# A nanobody interface on a MaoC-like domain protein

The site on this MaoC-like domain-containing protein from Bacillaceae posed a mixed chemical problem. Its loops presented nonpolar phenylalanine and proline rings beside acidic side chains and polar backbone groups. A binder had to cover the rings while replacing any hydrogen bonds that their neighbours lost to water.

Target sequence: MISFYEEMEIEITEHLVKQYAAVSGDTNPIHLLKAAANQAGFPIQVAHGMLSMAMGAKIISPLLLNGWMLSNYKMTFSSPLFVYDILRLKTEMVTQTNQRISLKAIGENQHRDRVVCGKIEFRNE

Starting nanobody: QVKLEESGGGLVQAGGSLRLSCAASGRTSSLYIYGWFRQTPGKERELVAAIFRNGRRKHYADSVKGRFTISRDNAKSTVYLQMNSLKPEDTAVYYCAAGGSNGRLTYWGPGTQVTVSS

Predicted structure:
């Protein structure tokens, strides 16, 4: 079975967050307006938690193209991701059989603060 | 379970400097972020500066960039705001705030008055 280790880096721009807000329908002003973020107790706009899951879906596309079916995609968010942060996502193989793949996913910002971690599981049946 | 207390406020002439201190006590090991906010009567509070646990990640309001510096002393659980080139517009009550890993500032001090005379 193949060894799978993928890594990507995403700059969290105001434009990216605005685009995600439009597509997802989540237009909560804490993501879009600095003043609203400040009133909610954040120093600057916070990115949507689901944005990092959406970026994670791009990193796993090689497995989907090779016939693996996604069976579980769970992430736990441990630190906020702010506008202008750089998100570094990486995955590594935990288990692999002919019928199952399990990956560990880790996301960190540019200061090595853990933003997200998770488990991504696939089946081939 | 976290208590914050500001000090260092007072009256200063325009162009002068002040250094604010925020002493944190209680369960401070869980704190991820500190912030300084300010508020004038009749207006919403605004962020002045924020500093994260690793000390390198800082944010400043545009109105104070280049004039104010936030810093922290991890050994003393204390956060500082060095305020230089003060303007009358900087007159406000300054609040220290702190928060855990979700990034939300939930602990607040009682505030300290800063008055900048022209």
């Amino acid at each position: 079975m193949i060894s799978f280790y993928e890594e990507m880096e995403i700059e969290i721009t105001e434009h990216l967050v605005k685009q995600y807000a439009a597509v997802s329908g989540d237009t909560n002003p804490i993501h879009l307006l600095k003043a609203a973020a400040n009133q909610a107790g954040f120093p600057i706009q916070v990115a949507h938690g689901m944005l990092s899951m959406a970026m994670g879906a791009k990193i796993i596309s090689p497995l989907l193209l090779n016939g693996w079916m996604l069976s579980n995609y769970k992430m736990t968010f441990s630190s906020p991701l702010f506008v202008y942060d750089i998100l570094r996502l990486k995955t590594e193989m935990v288990t692999q059989t002919n019928q199952r793949i399990s990956l560990k996913a880790i996301g960190e910002n540019q200061h090595r603060d853990r933003v997200v971690c998770g488990k991504i599981e696939f089946r081939n049946e | 379970q976290v208590k914050l207390e500001e000090s260092g406020g007072g009256l200063v002439q325009a162009g002068g400097s002040l250094r604010l201190s925020c002493a944190a006590s209680g369960r401070t090991s869980s704190l991820y972020i500190y912030g300084w906010f300010r508020q004038t009567p009749g207006k919403e509070r605004e962020l002045v500066a924020a500093i994260f646990r690793n000390g390198r990640r800082k944010h400043y309001a545009d109105s104070v960039k280049g004039r104010f510096t936030i810093s922290r002393d991890n050994a003393k659980s204390t956060v500082y705001l060095q305020m230089n080139s003060l303007k009358p517009e900087d007159t406000a009550v300054y609040y220290c705030a702190a928060g855990g890993s979700n990034g939300r500032l939930t602990y607040w001090g009682p505030g300290t008055q800063v008055t900048v005379s022209s």

All structures and binding outcomes here were computed predictions, not measurements. Each round mutated the best design so far, called the reference, and was judged against it. Numbering is sequential along each chain rather than by an antibody scheme, and residues belong to the nanobody unless marked as the target's.

## CDR1 and CDR2 against the target loops

Round 1 changed A to H at position 50 and N to L at position 54, which seemed to hurt predicted binding. In CDR2, A50 had rested against target P43, while N54 had grazed target H111 and D113. The variant could not be placed reliably and was dropped. Histidine may have crowded the proline, but the two mutations were not separated.

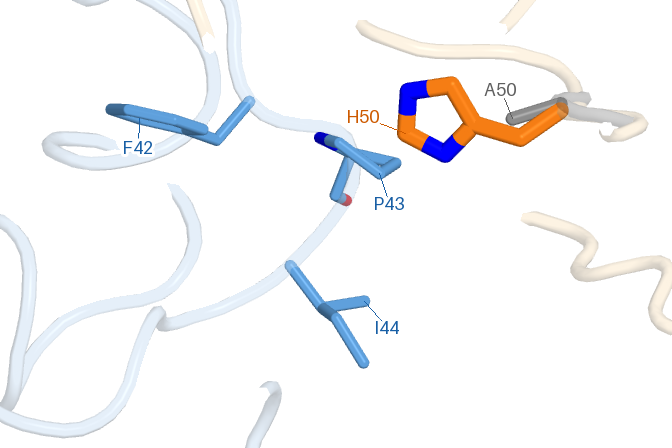
A to H at position 50, overlaid on the reference pose near target F42, P43 and I44, with the old side chain gray, the new one orange and target residues blue. Each close-up shows one of several predicted models, with close polar atoms joined by dashes; a bond that most other predictions lack is treated as absent in the text.

Round 2 combined Y to R at position 32 with R to S at position 57, and the computed binding outlook was likely negative. Y32 in CDR1 had packed against target P80 and D113, hydrogen bonding to the latter. R57 in CDR2 had lain against target F82 and H111 and formed a salt bridge with target D85, which serine could not replace. No dependable pose emerged, and the starting design remained the reference.

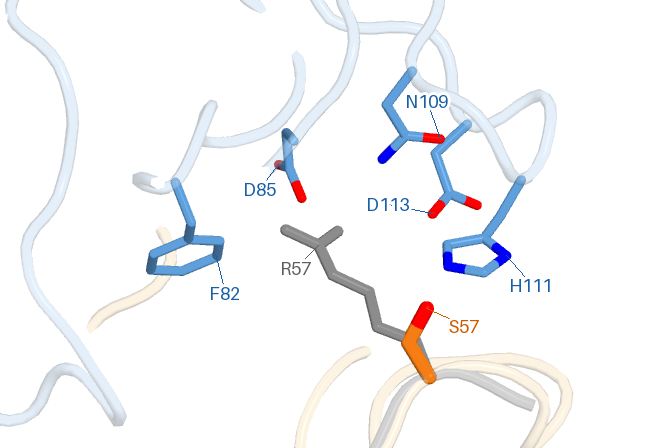
R to S at position 57, overlaid on the reference pose near target F82, D85 and H111.

## CDR3 and its neighbours across the site

Round 3 changed Y to M at position 34 and N to T at position 102, and the bottom line was improved predicted binding. Position 34 had no stable target contact before or after, and position 102 still only brushed target F42 and P80. R104 gained packing with target A40, while Y32 lost its packing with target D113 and A50 with target P43. These shifts did not clearly explain the gain. Both mutations were carried forward.

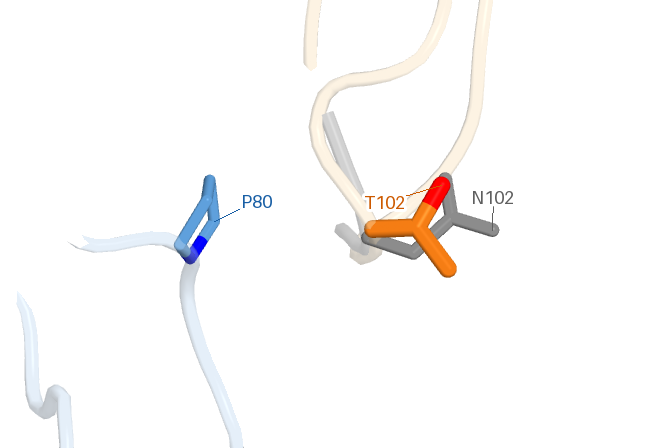
N to T at position 102, beside target P80.

Round 4, N to L at position 54 with G to S at position 103, was modelled as probably a much worse binder. N54 had grazed target H111, and G103 in CDR3 had lightly touched target G41, F42, P43, P80 and F82. A glycine so surrounded may have had no room for a side chain, although the discarded variant gave no reliable pose to confirm this.

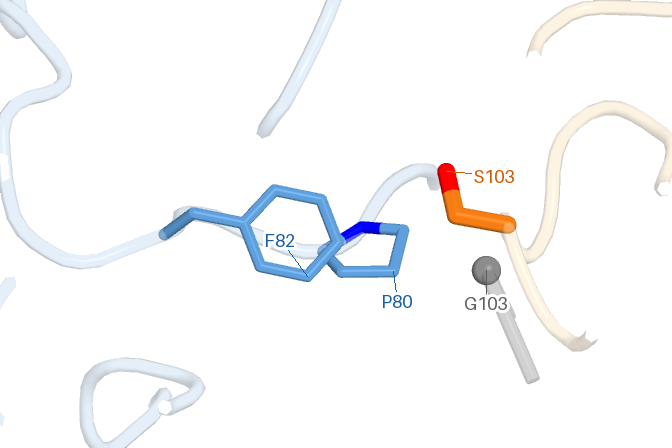
G to S at position 103, beside target P80 and F82.

With N to K at position 54 and G to D at position 103 in round 5, predicted binding appeared greatly diminished. The same light contacts were at stake, and placement was again uncertain. Aspartate would have brought both bulk and charge near the target's nonpolar rings, though the lysine may also have contributed. Neither was kept.

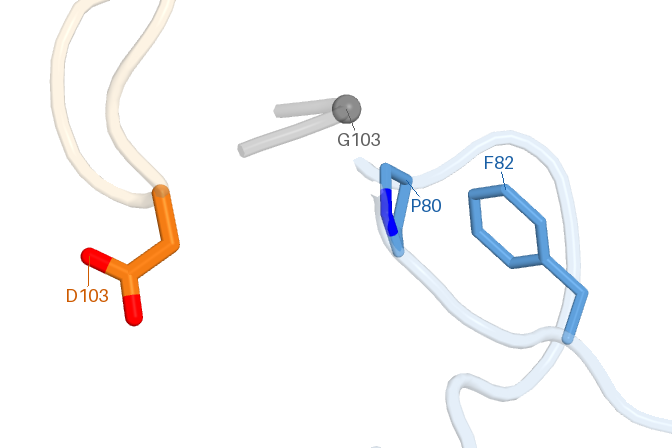
G to D at position 103, overlaid on the reference pose near target P80 and F82.

Round 6 changed R to Y at position 57 and R to D at position 104, which seemed to hurt predicted binding badly. R104 had hydrogen bonded to the backbone of target A40 and lain along target A40, G41 and F42. Aspartate lacked that reach and donor chemistry, and tyrosine lacked the charge to pair with target D85. Either loss could have explained the unresolved pose, and the reference stood.

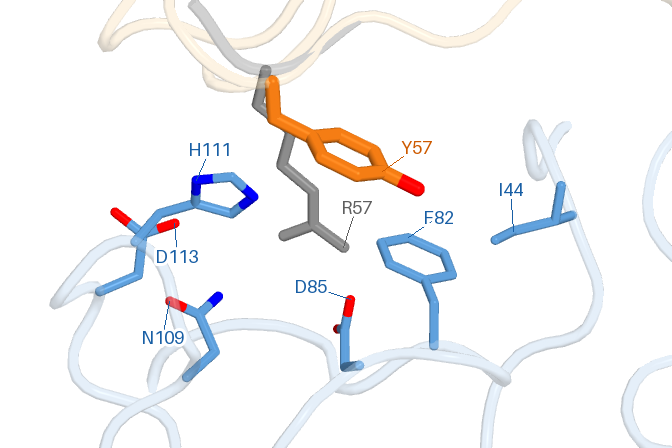
R to Y at position 57, overlaid on the reference pose near target F82, D85 and H111.

For round 7, I to M at position 33 with R to W at position 104, the computed outlook was likely strongly negative. I33 had packed against target P43, and the rejected variant had no trustworthy pose. Flexible methionine may have fitted that proline less well, or tryptophan may have been unable to follow the target backbone as arginine had.

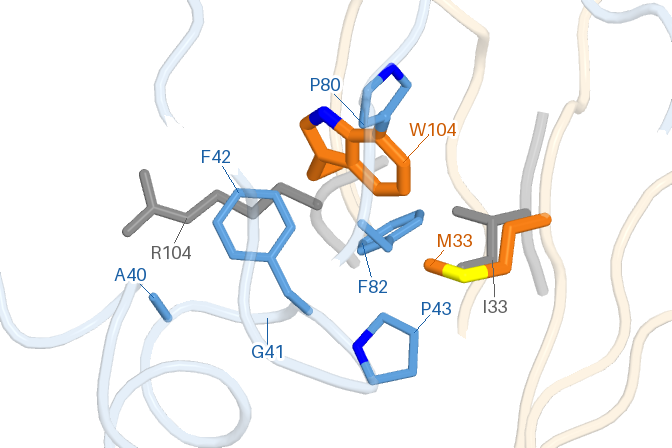
R to W at position 104 and I to M at position 33, near target A40, G41, F42 and P43.

Round 8 paired H to Y at position 59 with G to V at position 103, and the upshot was much poorer predicted binding. H59 had sat against target P43 and I44, but the new contacts could not be established. Both mutations added bulk close to the target, making crowding plausible, and both were dropped.

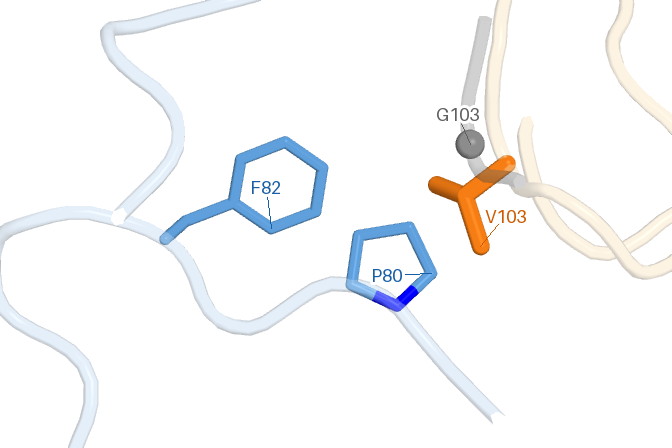
G to V at position 103, beside target P80 and F82.

## The interface rim and the face toward target P80

Round 9, Y to T at position 32 with G to P at position 55, was predicted to be probably a much better binder. T32 gave up the tyrosine's packing with target P80 and its hydrogen bond to target D113, while position 55 had no lasting contact in either form. Elsewhere, framework F37 gained packing with target G41, framework L47 a backbone hydrogen bond to target N38, and F52 packing with target P80, while H59 lost target I44. The smaller side chain, a stiffer CDR2 or both may have let the nanobody settle differently. This became the reference.

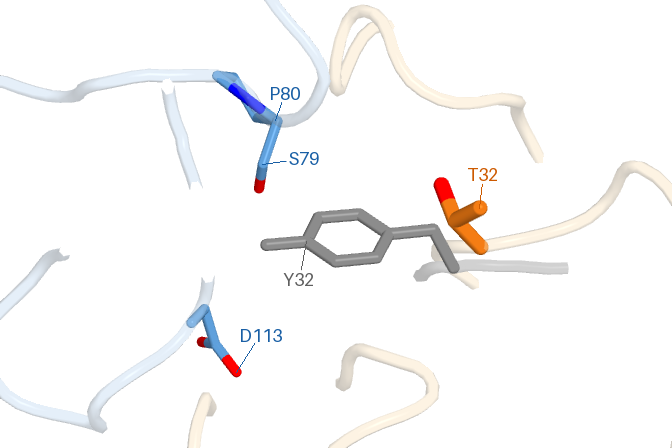
Y to T at position 32, near target S79, P80 and D113.

In the presence of N to R at position 54 and G to L at position 103, modelled binding in round 10 appeared sharply reduced. In the new reference, N54 packed against target D113 and hydrogen bonded to it. Arginine could in principle have paired with that acid, but the variant had no credible pose and was set aside. Either larger side chain may have been too big.

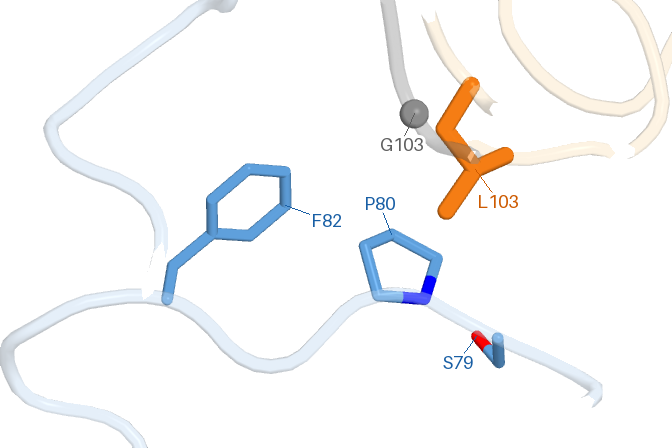
G to L at position 103, overlaid on the reference pose near target S79, P80 and F82.

Round 11 changed T to M at position 102 and L to I at position 105, which seemed to do little to predicted binding. M102 reached target S78 and S79, and I105 kept the leucine's packing and backbone-to-backbone hydrogen bond with target G41. However, F37 lost its packing with target G41, R104 its packing with target A40, and R57 a hydrogen bond to target S79. Gains and losses may have cancelled, and the reference was retained.

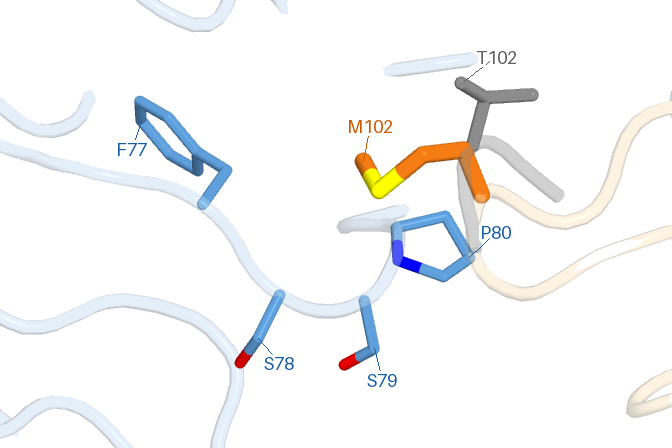
T to M at position 102, near target S78, S79 and P80.

Round 12 combined P to I at position 55 with T to N at position 102, for a computed outlook that was likely neutral. Position 55 still made no steady contact, position 102 still skimmed target F42 and P80, and R57 gained a salt bridge with target D113. Neither proline nor threonine seemed uniquely required, but both stayed in the reference.

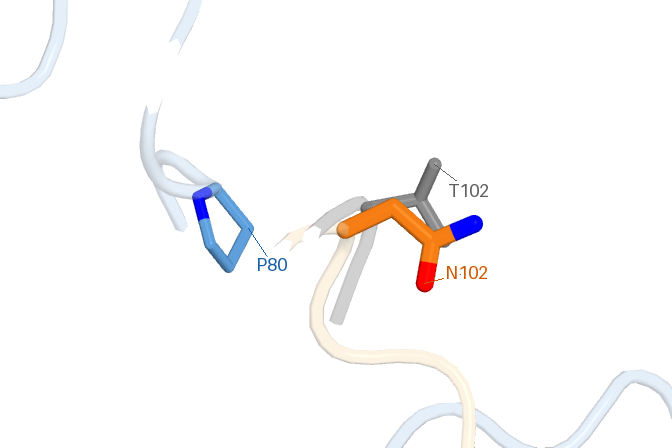
T to N at position 102, beside target P80.

## The middle of CDR2 and the flanks of CDR3

Round 13 changed R to P at position 56 and L to I at position 105, and the bottom line was far poorer predicted binding. R56 had only grazed target H111, whereas L105 had bonded to target G41. The variant could not be positioned with confidence and was dropped. Since I105 had been tolerated in round 11, suspicion fell on proline distorting the backbone next to R57.

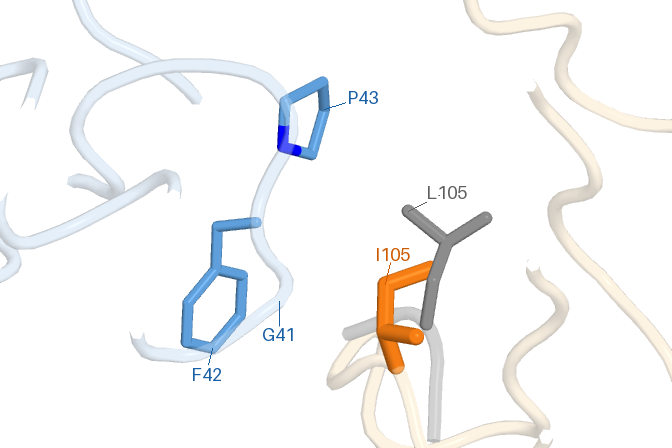
L to I at position 105, overlaid on the reference pose near target G41, F42 and P43.

Round 14, F to Y at position 52 with N to D at position 54, was computed to be probably a far weaker binder. F52 had packed against target P80 and F82, but Y52 only brushed target P43 and F82. D54 lost contact with target D113, plausibly through charge repulsion. R57 gained a salt bridge with target D113 but lost its packing with target F82 and its hydrogen bonds to target S79 and the target P80 backbone. Neither mutation was kept.

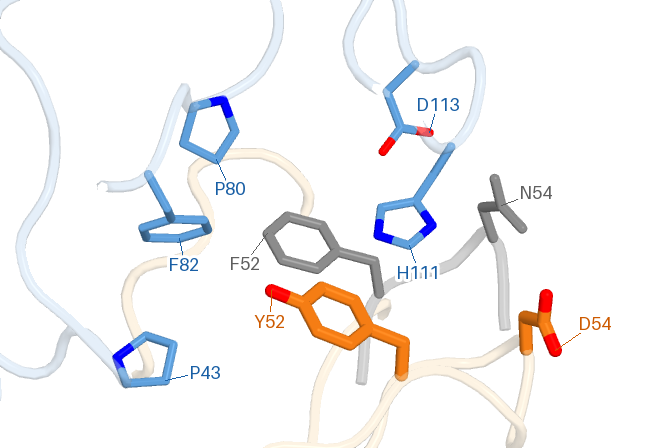
F to Y at position 52 and N to D at position 54, near target P43, P80, F82 and D113.

With S to M at position 101 and G to T at position 103 in round 15, predicted binding appeared severely weakened. S101 had made only glancing contact with target S78, S79 and P80. Like every other variant lacking G103, this one had no reliable pose and was discarded, again suggesting limited space there.

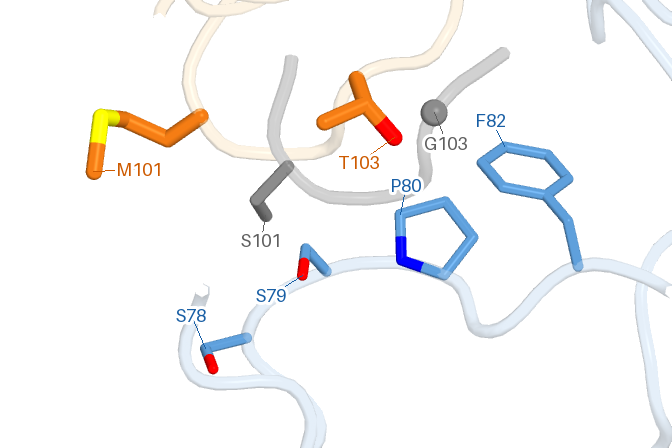
G to T at position 103 and S to M at position 101, near target S78, S79, P80 and F82.

Round 16 changed S to F at position 29 and L to M at position 105, which seemed to help predicted binding. Position 29 had no consistent target contact either way. M105 preserved the backbone hydrogen bond with target G41 while its packing moved to target P43. An unbranched chain may have reached that ring more easily, although its effect was not isolated. Both mutations were kept.

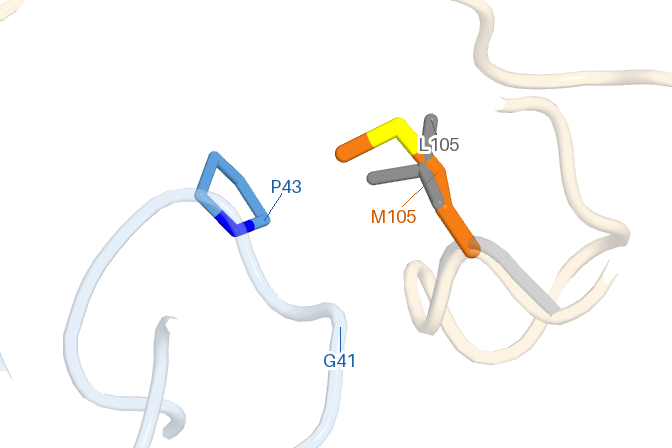
L to M at position 105, beside target G41 and P43.

## The whole interface

The round 16 design was the best overall, with a confidently modelled interface and far better predicted binding than the start. It carried the new residues F29, T32, M34, P55, T102 and M105.

Final nanobody: QVKLEESGGGLVQAGGSLRLSCAASGRTFSLTIMGWFRQTPGKERELVAAIFRNPRRKHYADSVKGRFTISRDNAKSTVYLQMNSLKPEDTAVYYCAAGGSTGRMTYWGPGTQVTVSS

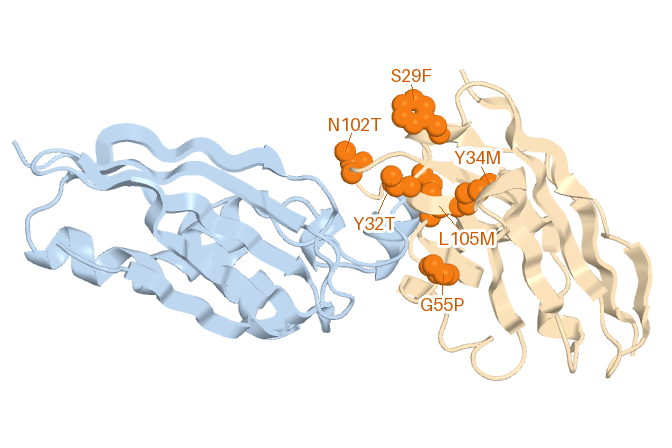
The final complex, with the target pale blue, the nanobody pale orange and side chains that differ from the start as orange spheres.

The predictions favored nonpolar packing around the target's rings: I33, L47, H59 and M105 on target P43, and phenylalanine at position 52 on target P80 and F82. They also favored a neutral amide at 54 for target D113, arginine at 57 for target D85, arginine at 104 for the target A40 backbone, and a backbone hydrogen bond from a hydrophobic residue at 105 to target G41. Framework F37, E44, R45 and L47 completed the interface around target N38 and Q39.

Because mutations came in pairs, individual preferences remained inferences. Positions 55 and 102 seemed tolerant, and position 32 did not need its tyrosine contacts. The predictions favored keeping glycine at 103 and avoiding histidine at 50, tyrosine at 52, an acid at 54, proline at 56 and the loss of arginine at 57 or 104.